Q: The target is the penicillin-binding protein activator LpoB, from Pasteurellaceae.

Target sequence: MKRVFLISLAALSLSGCAELTAINNKIGEFAGELNKTLGVSATQSIEDEAVSKRDIDTLYVRLKREFNFPTKDEYLGRAYGDVRKWKIQQMEQDGIVHETNPGVYYRMARAFGNKSQYYLDISLEKDGKNSKVYWKVRGTPDVAAEVKKDILKAIK

Starting binder sequence: SEKEVLKTIESQIDTPKEEIKKLRKELIKAEIKGKGGSMFKYVIKKVIEIIITLIINIIETLLSQ

Modelled complex:
Amino acid sequence: MKRVFLISLAALSLSGCAELTAINNKIGEFAGELNKTLGVSATQSIEDEAVSKRDIDTLYVRLKREFNFPTKDEYLGRAYGDVRKWKIQQMEQDGIVHETNPGVYYRMARAFGNKSQYYLDISLEKDGKNSKVYWKVRGTPDVAAEVKKDILKAIK
Amino acid sequence: SEKEVLKTIESQIDTPKEEIKKLRKELIKAEIKGKGGSMFKYVIKKVIEIIITLIINIIETLLSQ
Repeated sequence: MKRVFLISLAALSLSGCAELTAINNKIGEFAGELNKTLGVSATQSIEDEAVSKRDIDTLYVRLKREFNFPTKDEYLGRAYGDVRKWKIQQMEQDGIVHETNPGVYYRMARAFGNKSQYYLDISLEKDGKNSKVYWKVRGTPDVAAEVKKDILKAIK
Repeated sequence: SEKEVLKTIESQIDTPKEEIKKLRKELIKAEIKGKGGSMFKYVIKKVIEIIITLIINIIETLLSQ
């Protein structure tokens, strides 16, 4: 007698095609937001640039702090022997770049995200009285937009 | 009515979707600064709570016709 209750519930669901289509679309959008949050979305390379009136050495300090870029020494810490060899390999796997040439050029790069799925690479070059800031983000468009916002704020 | 039930379910999905967007934005900010580990654990816990609450709300709506 009540054995058809589940079939009847399914039939009721099918009778509202427009409303069910809207619900299905919203479930798809919800699942999309979950996938992005869990770090399983596809990534792409997004490049951008800006000019700053600040000197390059000041930009280096600000961007290093803003994005918590490690120096190679900071990454390796007090490690020695075999532990240090392991950390050097991990530094290379994490794509850590920290190149300094005061007054001329800096480059800082690191992975980020809960699975190291994103990558940020910032280059600073002297441009006369100004400084040029170049960056590449491997990530999603919303991650790249947030990085750009933070860079532009730091180089004002 | 059944139309009202379906519309209620439709709107019930919007609120948790927006909550997840807000959580994701805070997670991205922390991850960019290299400080994402504890924020990720917090966000996963909140996402699980949001999903459970959504499922319960949909079931209650379907049963309360």

A: Every structure and binding outcome here is a computed prediction, and none has been measured.

Q: What does I13L/I28V do to the binder?

A: It is predicted to leave binding about the same, so the starting design remains the template. L13 keeps isoleucine's contact with the target's K26 and also reaches I23. V28, a carbon shorter than before, still rests against the target's V143 and E146. Both substitutions are conservative and preserve the local packing.

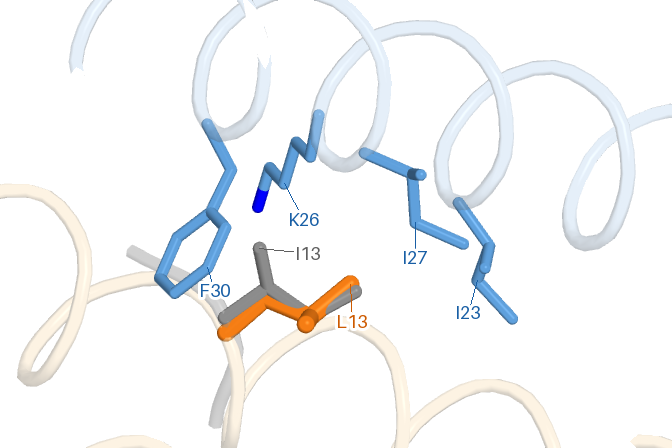
The binder's I13L beside target I23, K26, I27 and F30, with the old side chain gray, the new one orange and target residues blue. Each close-up shows one of several predicted models, with close polar atoms joined by dashes; some don't hold up in repeat predictions, and the text doesn't count them.

Q: What about L6K/I32Y?

A: Predicted binding diminishes sharply, and the mutant is dropped. In the template, L6 lies against the target's E19 and I23, while I32 nestles among its F67, F112, E146 and V147. The mutant cannot be placed reliably, so its contacts are unknown. Tyrosine may be too bulky for that largely hydrophobic pocket, though the new charge at 6 could also contribute.

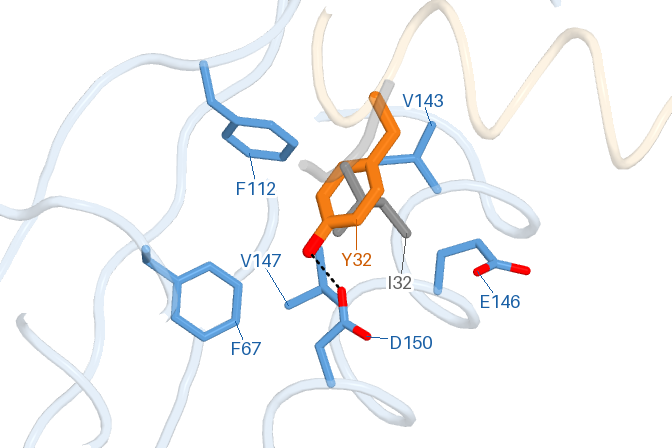
The binder's I32Y with target F67, F112, E146 and V147.

Q: And E31Y/I32L?

A: This pair is predicted to boost binding and becomes the template. E31 touched the target's G113 and hydrogen-bonded to the N114 backbone. Y31 retains both interactions, adds packing against F112, N114 and Y118, and makes a further hydrogen bond to N114. L32 fills the same pocket as isoleucine, and both new residues form backbone hydrogen bonds with the target's R110. The ring's broader coverage plausibly helps, but neither substitution is tested alone.

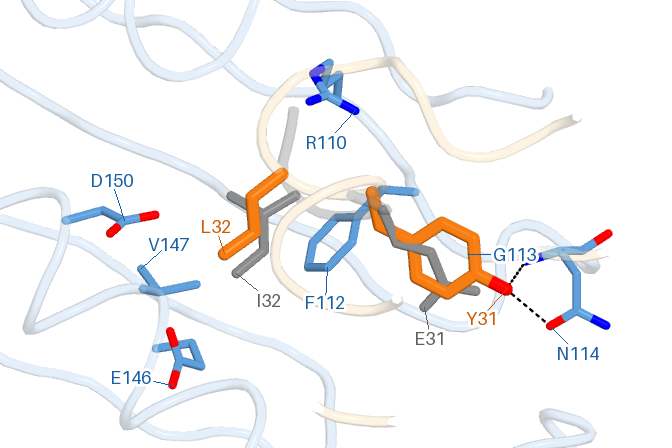
The binder's E31Y and I32L with target R110, F112, G113, N114 and V147.

Q: How does P16F/L54F fare?

A: It is predicted to diminish binding, so the template stays. Both original residues, one from each binder helix, touch the target's F30. F16 still does, but F54 has no stable partner on the target, and the binder's I13 and I51 also lose F30. Two added rings may crowd a spot that smaller side chains share comfortably.

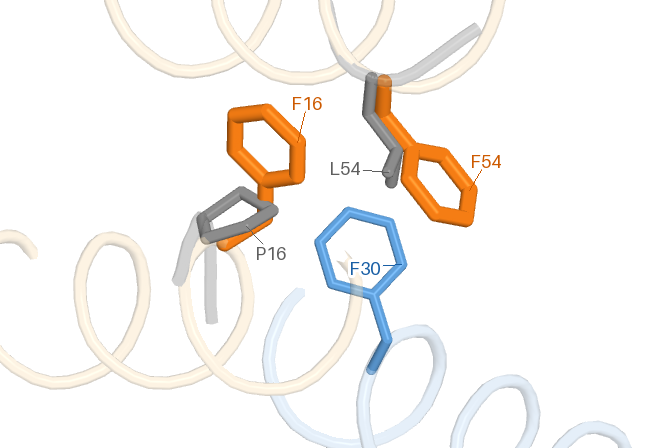
The binder's P16F and L54F around target F30.

Q: What happens with I28N/L54M?

A: The prediction is for greatly diminished binding, and the pair is discarded. M54 touches the target's F30 as leucine did. N28 keeps the target's V143 but loses E146, and the binder's nearby R24 gives up its hydrogen bonds to the target's T140 and K36 backbone. A polar amide probably suits this packing position poorly, although methionine's share is unresolved.

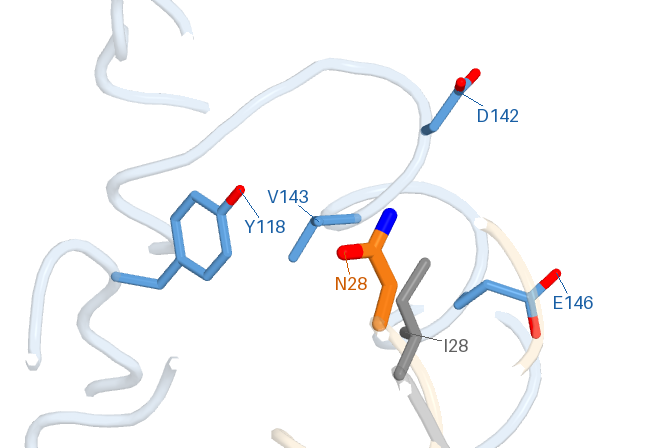
The binder's I28N with target Y118, D142, V143 and E146.

Q: What does P16A/I20V do?

A: Binding is predicted to get a boost, making this the new template. The smaller residues keep the same target partners: F30 for A16, and F30, E33 and L34 for V20. Elsewhere, the binder's R24 gains the target's T37, while Y31 loses F112. These contacts do not clearly explain the gain. Alanine may steady the first helix, since proline lacks the backbone NH needed for a helical hydrogen bond.

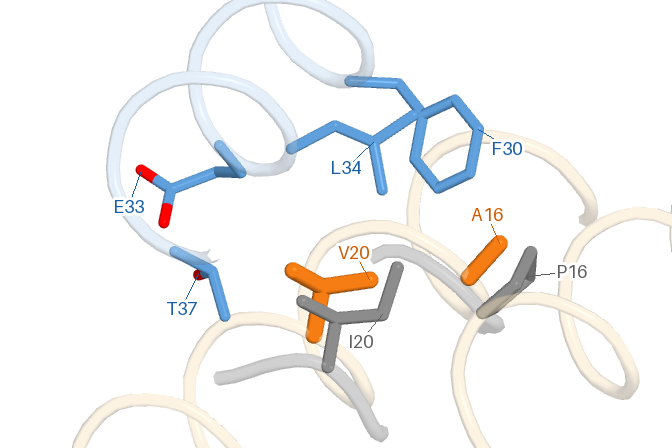
The binder's P16A and I20V with target F30, E33, L34 and T37.

Q: And K3R/R24L?

A: It is predicted to diminish binding severely and is not kept. K3 touches the target's E19, and arginine preserves its charge. R24 does much more, forming a salt bridge with the target's D142 and hydrogen bonds to T140 and the K36 backbone. Leucine's side chain can make none of these, so it is the likelier cause, though no dependable bound structure emerges to confirm that.

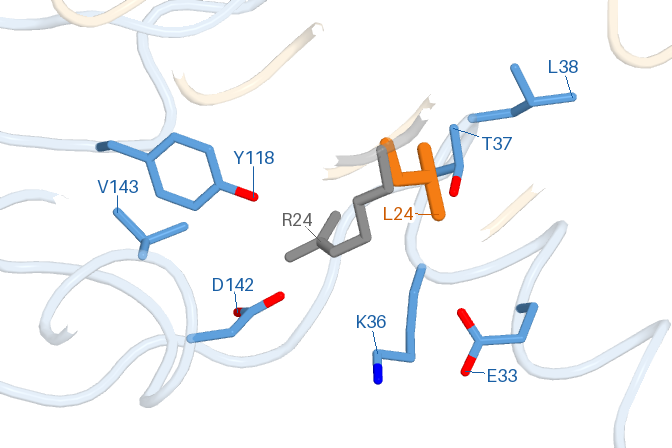
The binder's R24L, overlaid on the template's pose, with target K36, T37, Y118 and D142.

Q: What about K3Q/F40M?

A: Predicted binding hardly changes, and the template stands. Q3 lets go of the target's E19, suggesting that this contact near the binder's tip matters little. M40 lies against the target's L38 and N114 just as phenylalanine did, so a flexible hydrophobic chain seems able to replace the ring.

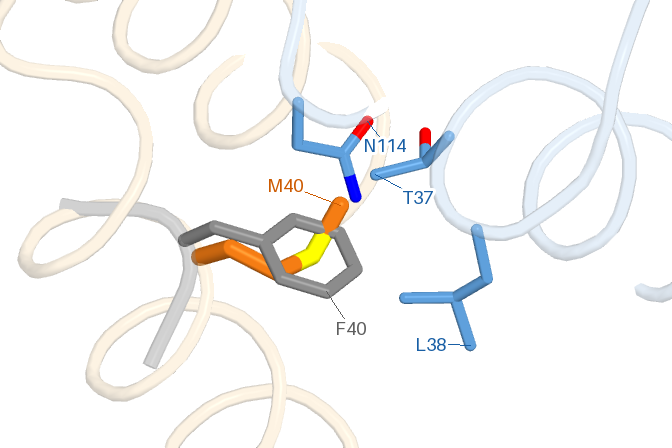
The binder's F40M with target T37, L38 and N114.

Q: How does E2M/V43K come out?

A: It is predicted to be roughly neutral for binding and is not adopted. E2 only grazed the target's L12, and V43, in the second helix, only grazed T37 and L38. Neither replacement settles against the target. These fringe positions apparently tolerate quite different chemistry.

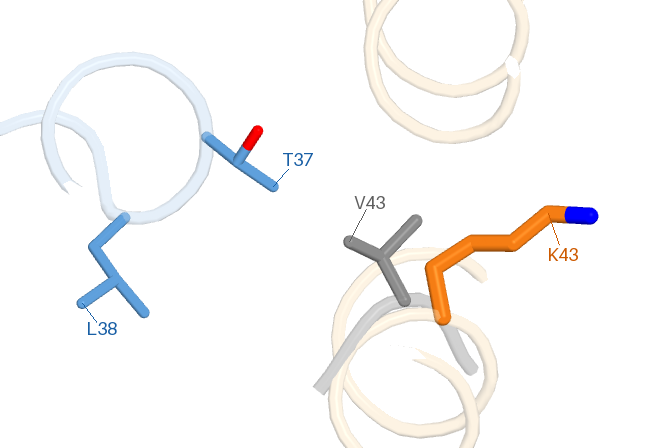
The binder's V43K near target T37 and L38.

Q: What does Y31E/I51T do?

A: No real change in binding is predicted, so the template keeps Y31 and I51. E31 loses the ring's packing against the target's N114 and Y118, but still touches G113 and hydrogen-bonds with R110 and the N114 backbone. T51 retains the target's F30 and loses L34. The surviving bonds may suffice, which shows that tyrosine is not indispensable in this template.

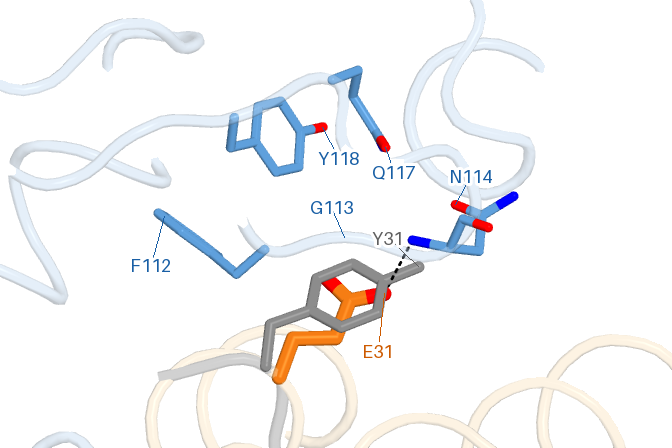
The binder's Y31E with target F112, G113, N114 and Y118.

Q: And Y31H/L32K?

A: This mutant is predicted to diminish binding drastically and is set aside. The binder shifts position, with H31 merely brushing the target's V40 and S41 and K32 out of the pocket that leucine filled. The binder's R24 also loses its bonds to the target's K36, T140 and D142. The cost of burying a charge beside the target's F67 and F112 could explain the move, though histidine may contribute.

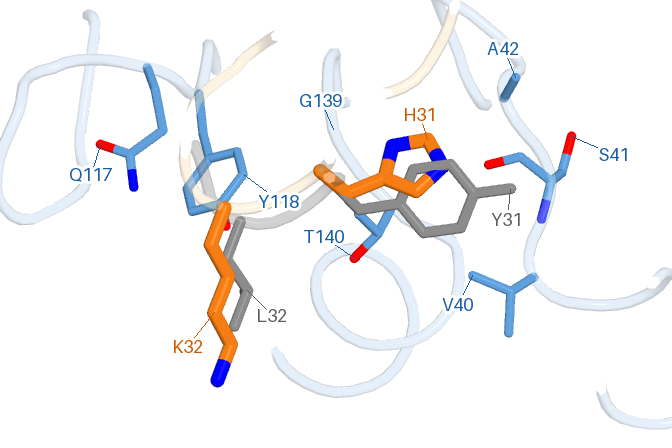
The binder's Y31H and L32K, with the template overlaid on the mutant's pose, near target V40, S41, Y118 and T140.

Q: What happens with A16R/L32I?

A: Binding is predicted to hold about level, leaving the template unchanged. R16 touches the target's F30 as alanine did, so a long side chain can fit here. I32 loses the target's F112 but keeps F67, E146, V147 and the backbone bond with R110. The pocket seems to accept either leucine or isoleucine.

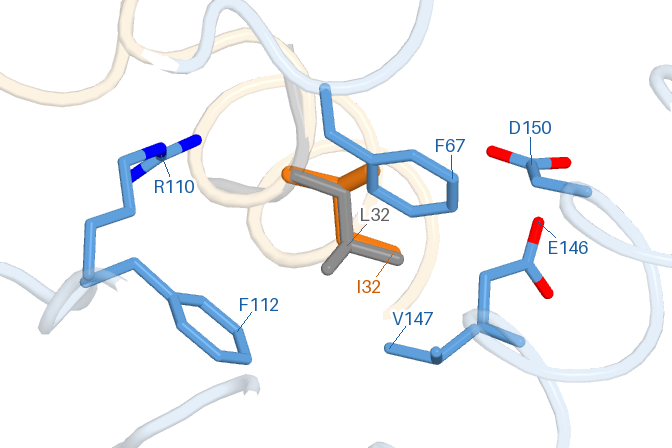
The binder's L32I with target F67, R110, F112, E146 and V147.

Q: How does K17I/V47L fare?

A: A boost in binding is predicted, and this mutant takes over as the template. I17 gives up lysine's salt bridge to the target's E29 and its contact with E33, but still packs against E29 and F30. The binder's K21 now supplies the bridge to E29. Where V47 only skimmed the target's L34 and L38, the longer L47 sits against L34 and T37. Added hydrophobic packing with a replacement salt bridge could account for the pair's gain.

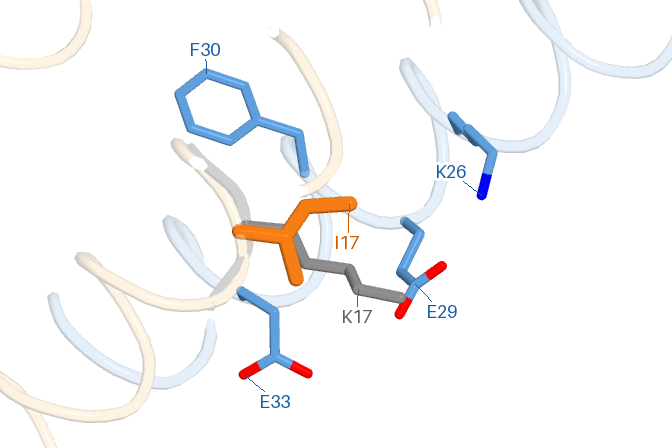
The binder's K17I with target K26, E29, F30 and E33.

Q: What about Y31E/F40R?

A: Together they are predicted to diminish binding greatly, so neither is kept. E31 holds on to only the target's G113, without tyrosine's hydrogen bonds. R40 trades packing against the target's N114 for a hydrogen bond to the L38 backbone, and the binder's R24 loses the target's T140. Since Y31E was tolerated earlier, the damage may come from F40R, or from loosening both holds on the N114 loop at once.

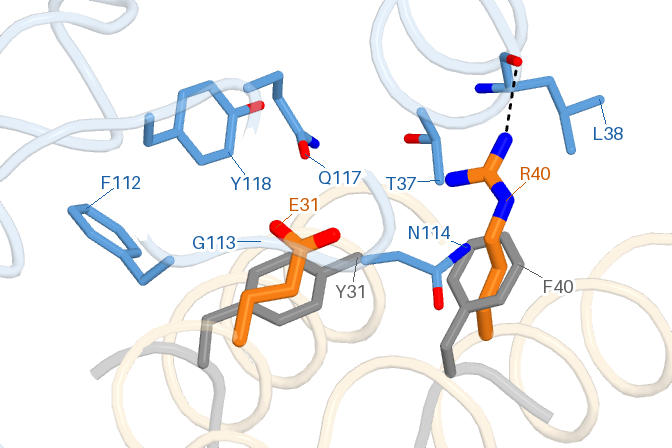
The binder's Y31E and F40R with target L38, G113, N114 and Y118.

Q: And L32K/L47Y?

A: Predicted binding diminishes steeply, and the template is retained. There is no trustworthy placement from which to read new contacts. Lysine again replaces the leucine in the target's F67, F112 and V147 pocket, reinforcing the suspicion that charge is unwelcome there. Tyrosine at 47 might also be too large beside the target's L34 and T37.

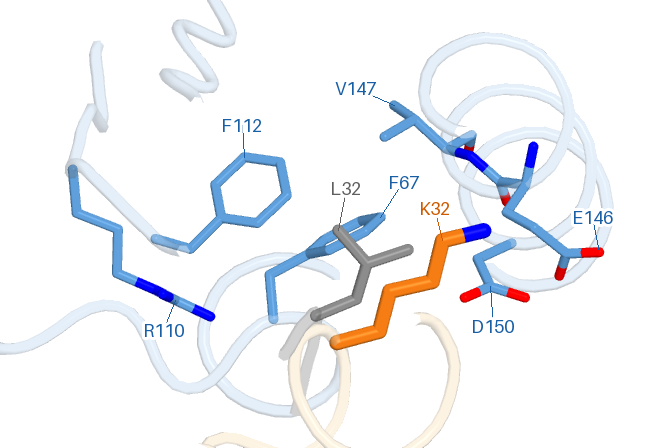
The binder's L32K, overlaid on the template's pose, with target F67, F112, E146 and V147.

Q: What does R24K/Y31E do?

A: It is predicted to diminish binding by a wide margin and is rejected. K24 keeps the salt bridge to the target's D142 and adds one to E33, but loses the hydrogen bonds to T140 and the K36 backbone. E31 retains only the target's G113 and the N114 backbone bond, and neither it nor L32 bonds to R110 any longer. Positive charge alone may not replace arginine's branched hydrogen-bonding group, though Y31E clouds the comparison.

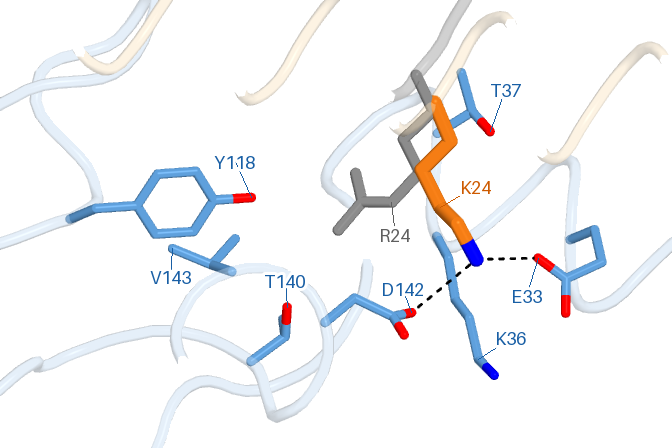
The binder's R24K with target E33, K36, T140 and D142.

Q: How does L6Y/Y31T come out?

A: Binding is predicted to be heavily diminished, so the template stays. Y6 touches the target's E19 and I23 as leucine did. T31 reaches only the target's G113, losing the hydrogen bonds with R110 and N114, while the binder's R24 loses those with K36 and T140. Short, branched threonine may fail to hold the loop, though Y6 cannot be cleared.

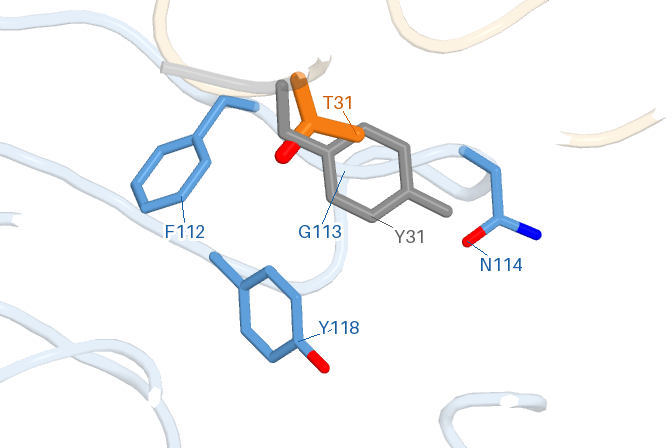
The binder's Y31T with target F112, G113, N114 and Y118.

Q: And D14Y/R24M?

A: This pair is predicted to diminish binding markedly and is not carried forward. The mutant has no reliable bound arrangement, so the explanation rests on what is removed. D14 formed a salt bridge with the target's K26, and R24 formed one with D142 alongside its hydrogen bonds. Neither neutral replacement can supply a salt bridge.

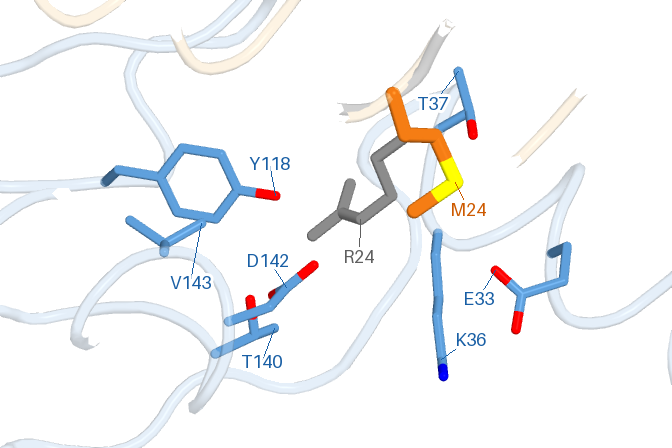
The binder's R24M, overlaid on the template's pose, with target K36, T37, T140 and D142.

Q: Which design is best overall?

A: The K17I/V47L mutant, which also carries E31Y/I32L and P16A/I20V. It is predicted to bind far better than the starting design, with a confidently modelled interface.

Final binder sequence: SEKEVLKTIESQIDTAIEEVKKLRKELIKAYLKGKGGSMFKYVIKKLIEIIITLIINIIETLLSQ

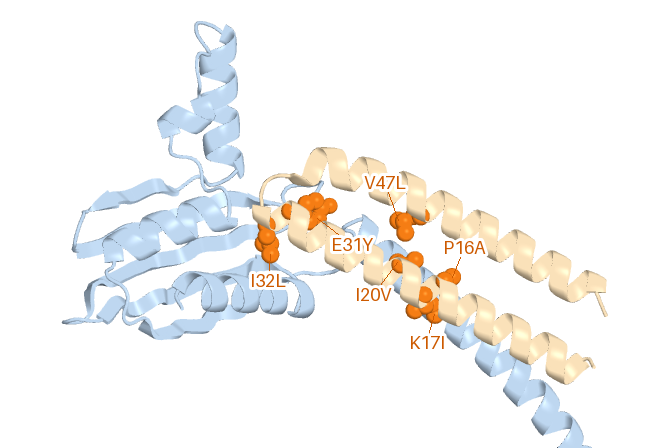
The whole final complex, with the target pale blue, the binder pale orange and side chains that differ from the start as orange spheres.

Q: What does this target want from a binder?

A: The predictions favor arginine at binder position 24, bonded to the target's D142, T140 and K36 backbone. They favor leucine or isoleucine at 32, in the pocket lined by the target's F67, F112 and V147, and isoleucine or valine at 28, against V143 and E146. Tyrosine at 31 and a hydrophobic residue at 40 suit the target's N114 loop, while glutamate at 31 is tolerated only in some settings.

Along the target's F30 and L34, the favored binder residues are small to medium and aliphatic: A16, I17, V20, L47, I51 and L54. The binder's D14 and K21 pair with the target's K26 and E29, whereas positions 2, 3 and 43 appear permissive.

The predictions argue against replacing the binder's R24, or placing lysine or tyrosine at 32, asparagine at 28, threonine at 31, arginine at 40, or rings at both 16 and 54. Because every substitution comes in a pair, these single-position preferences remain inferences.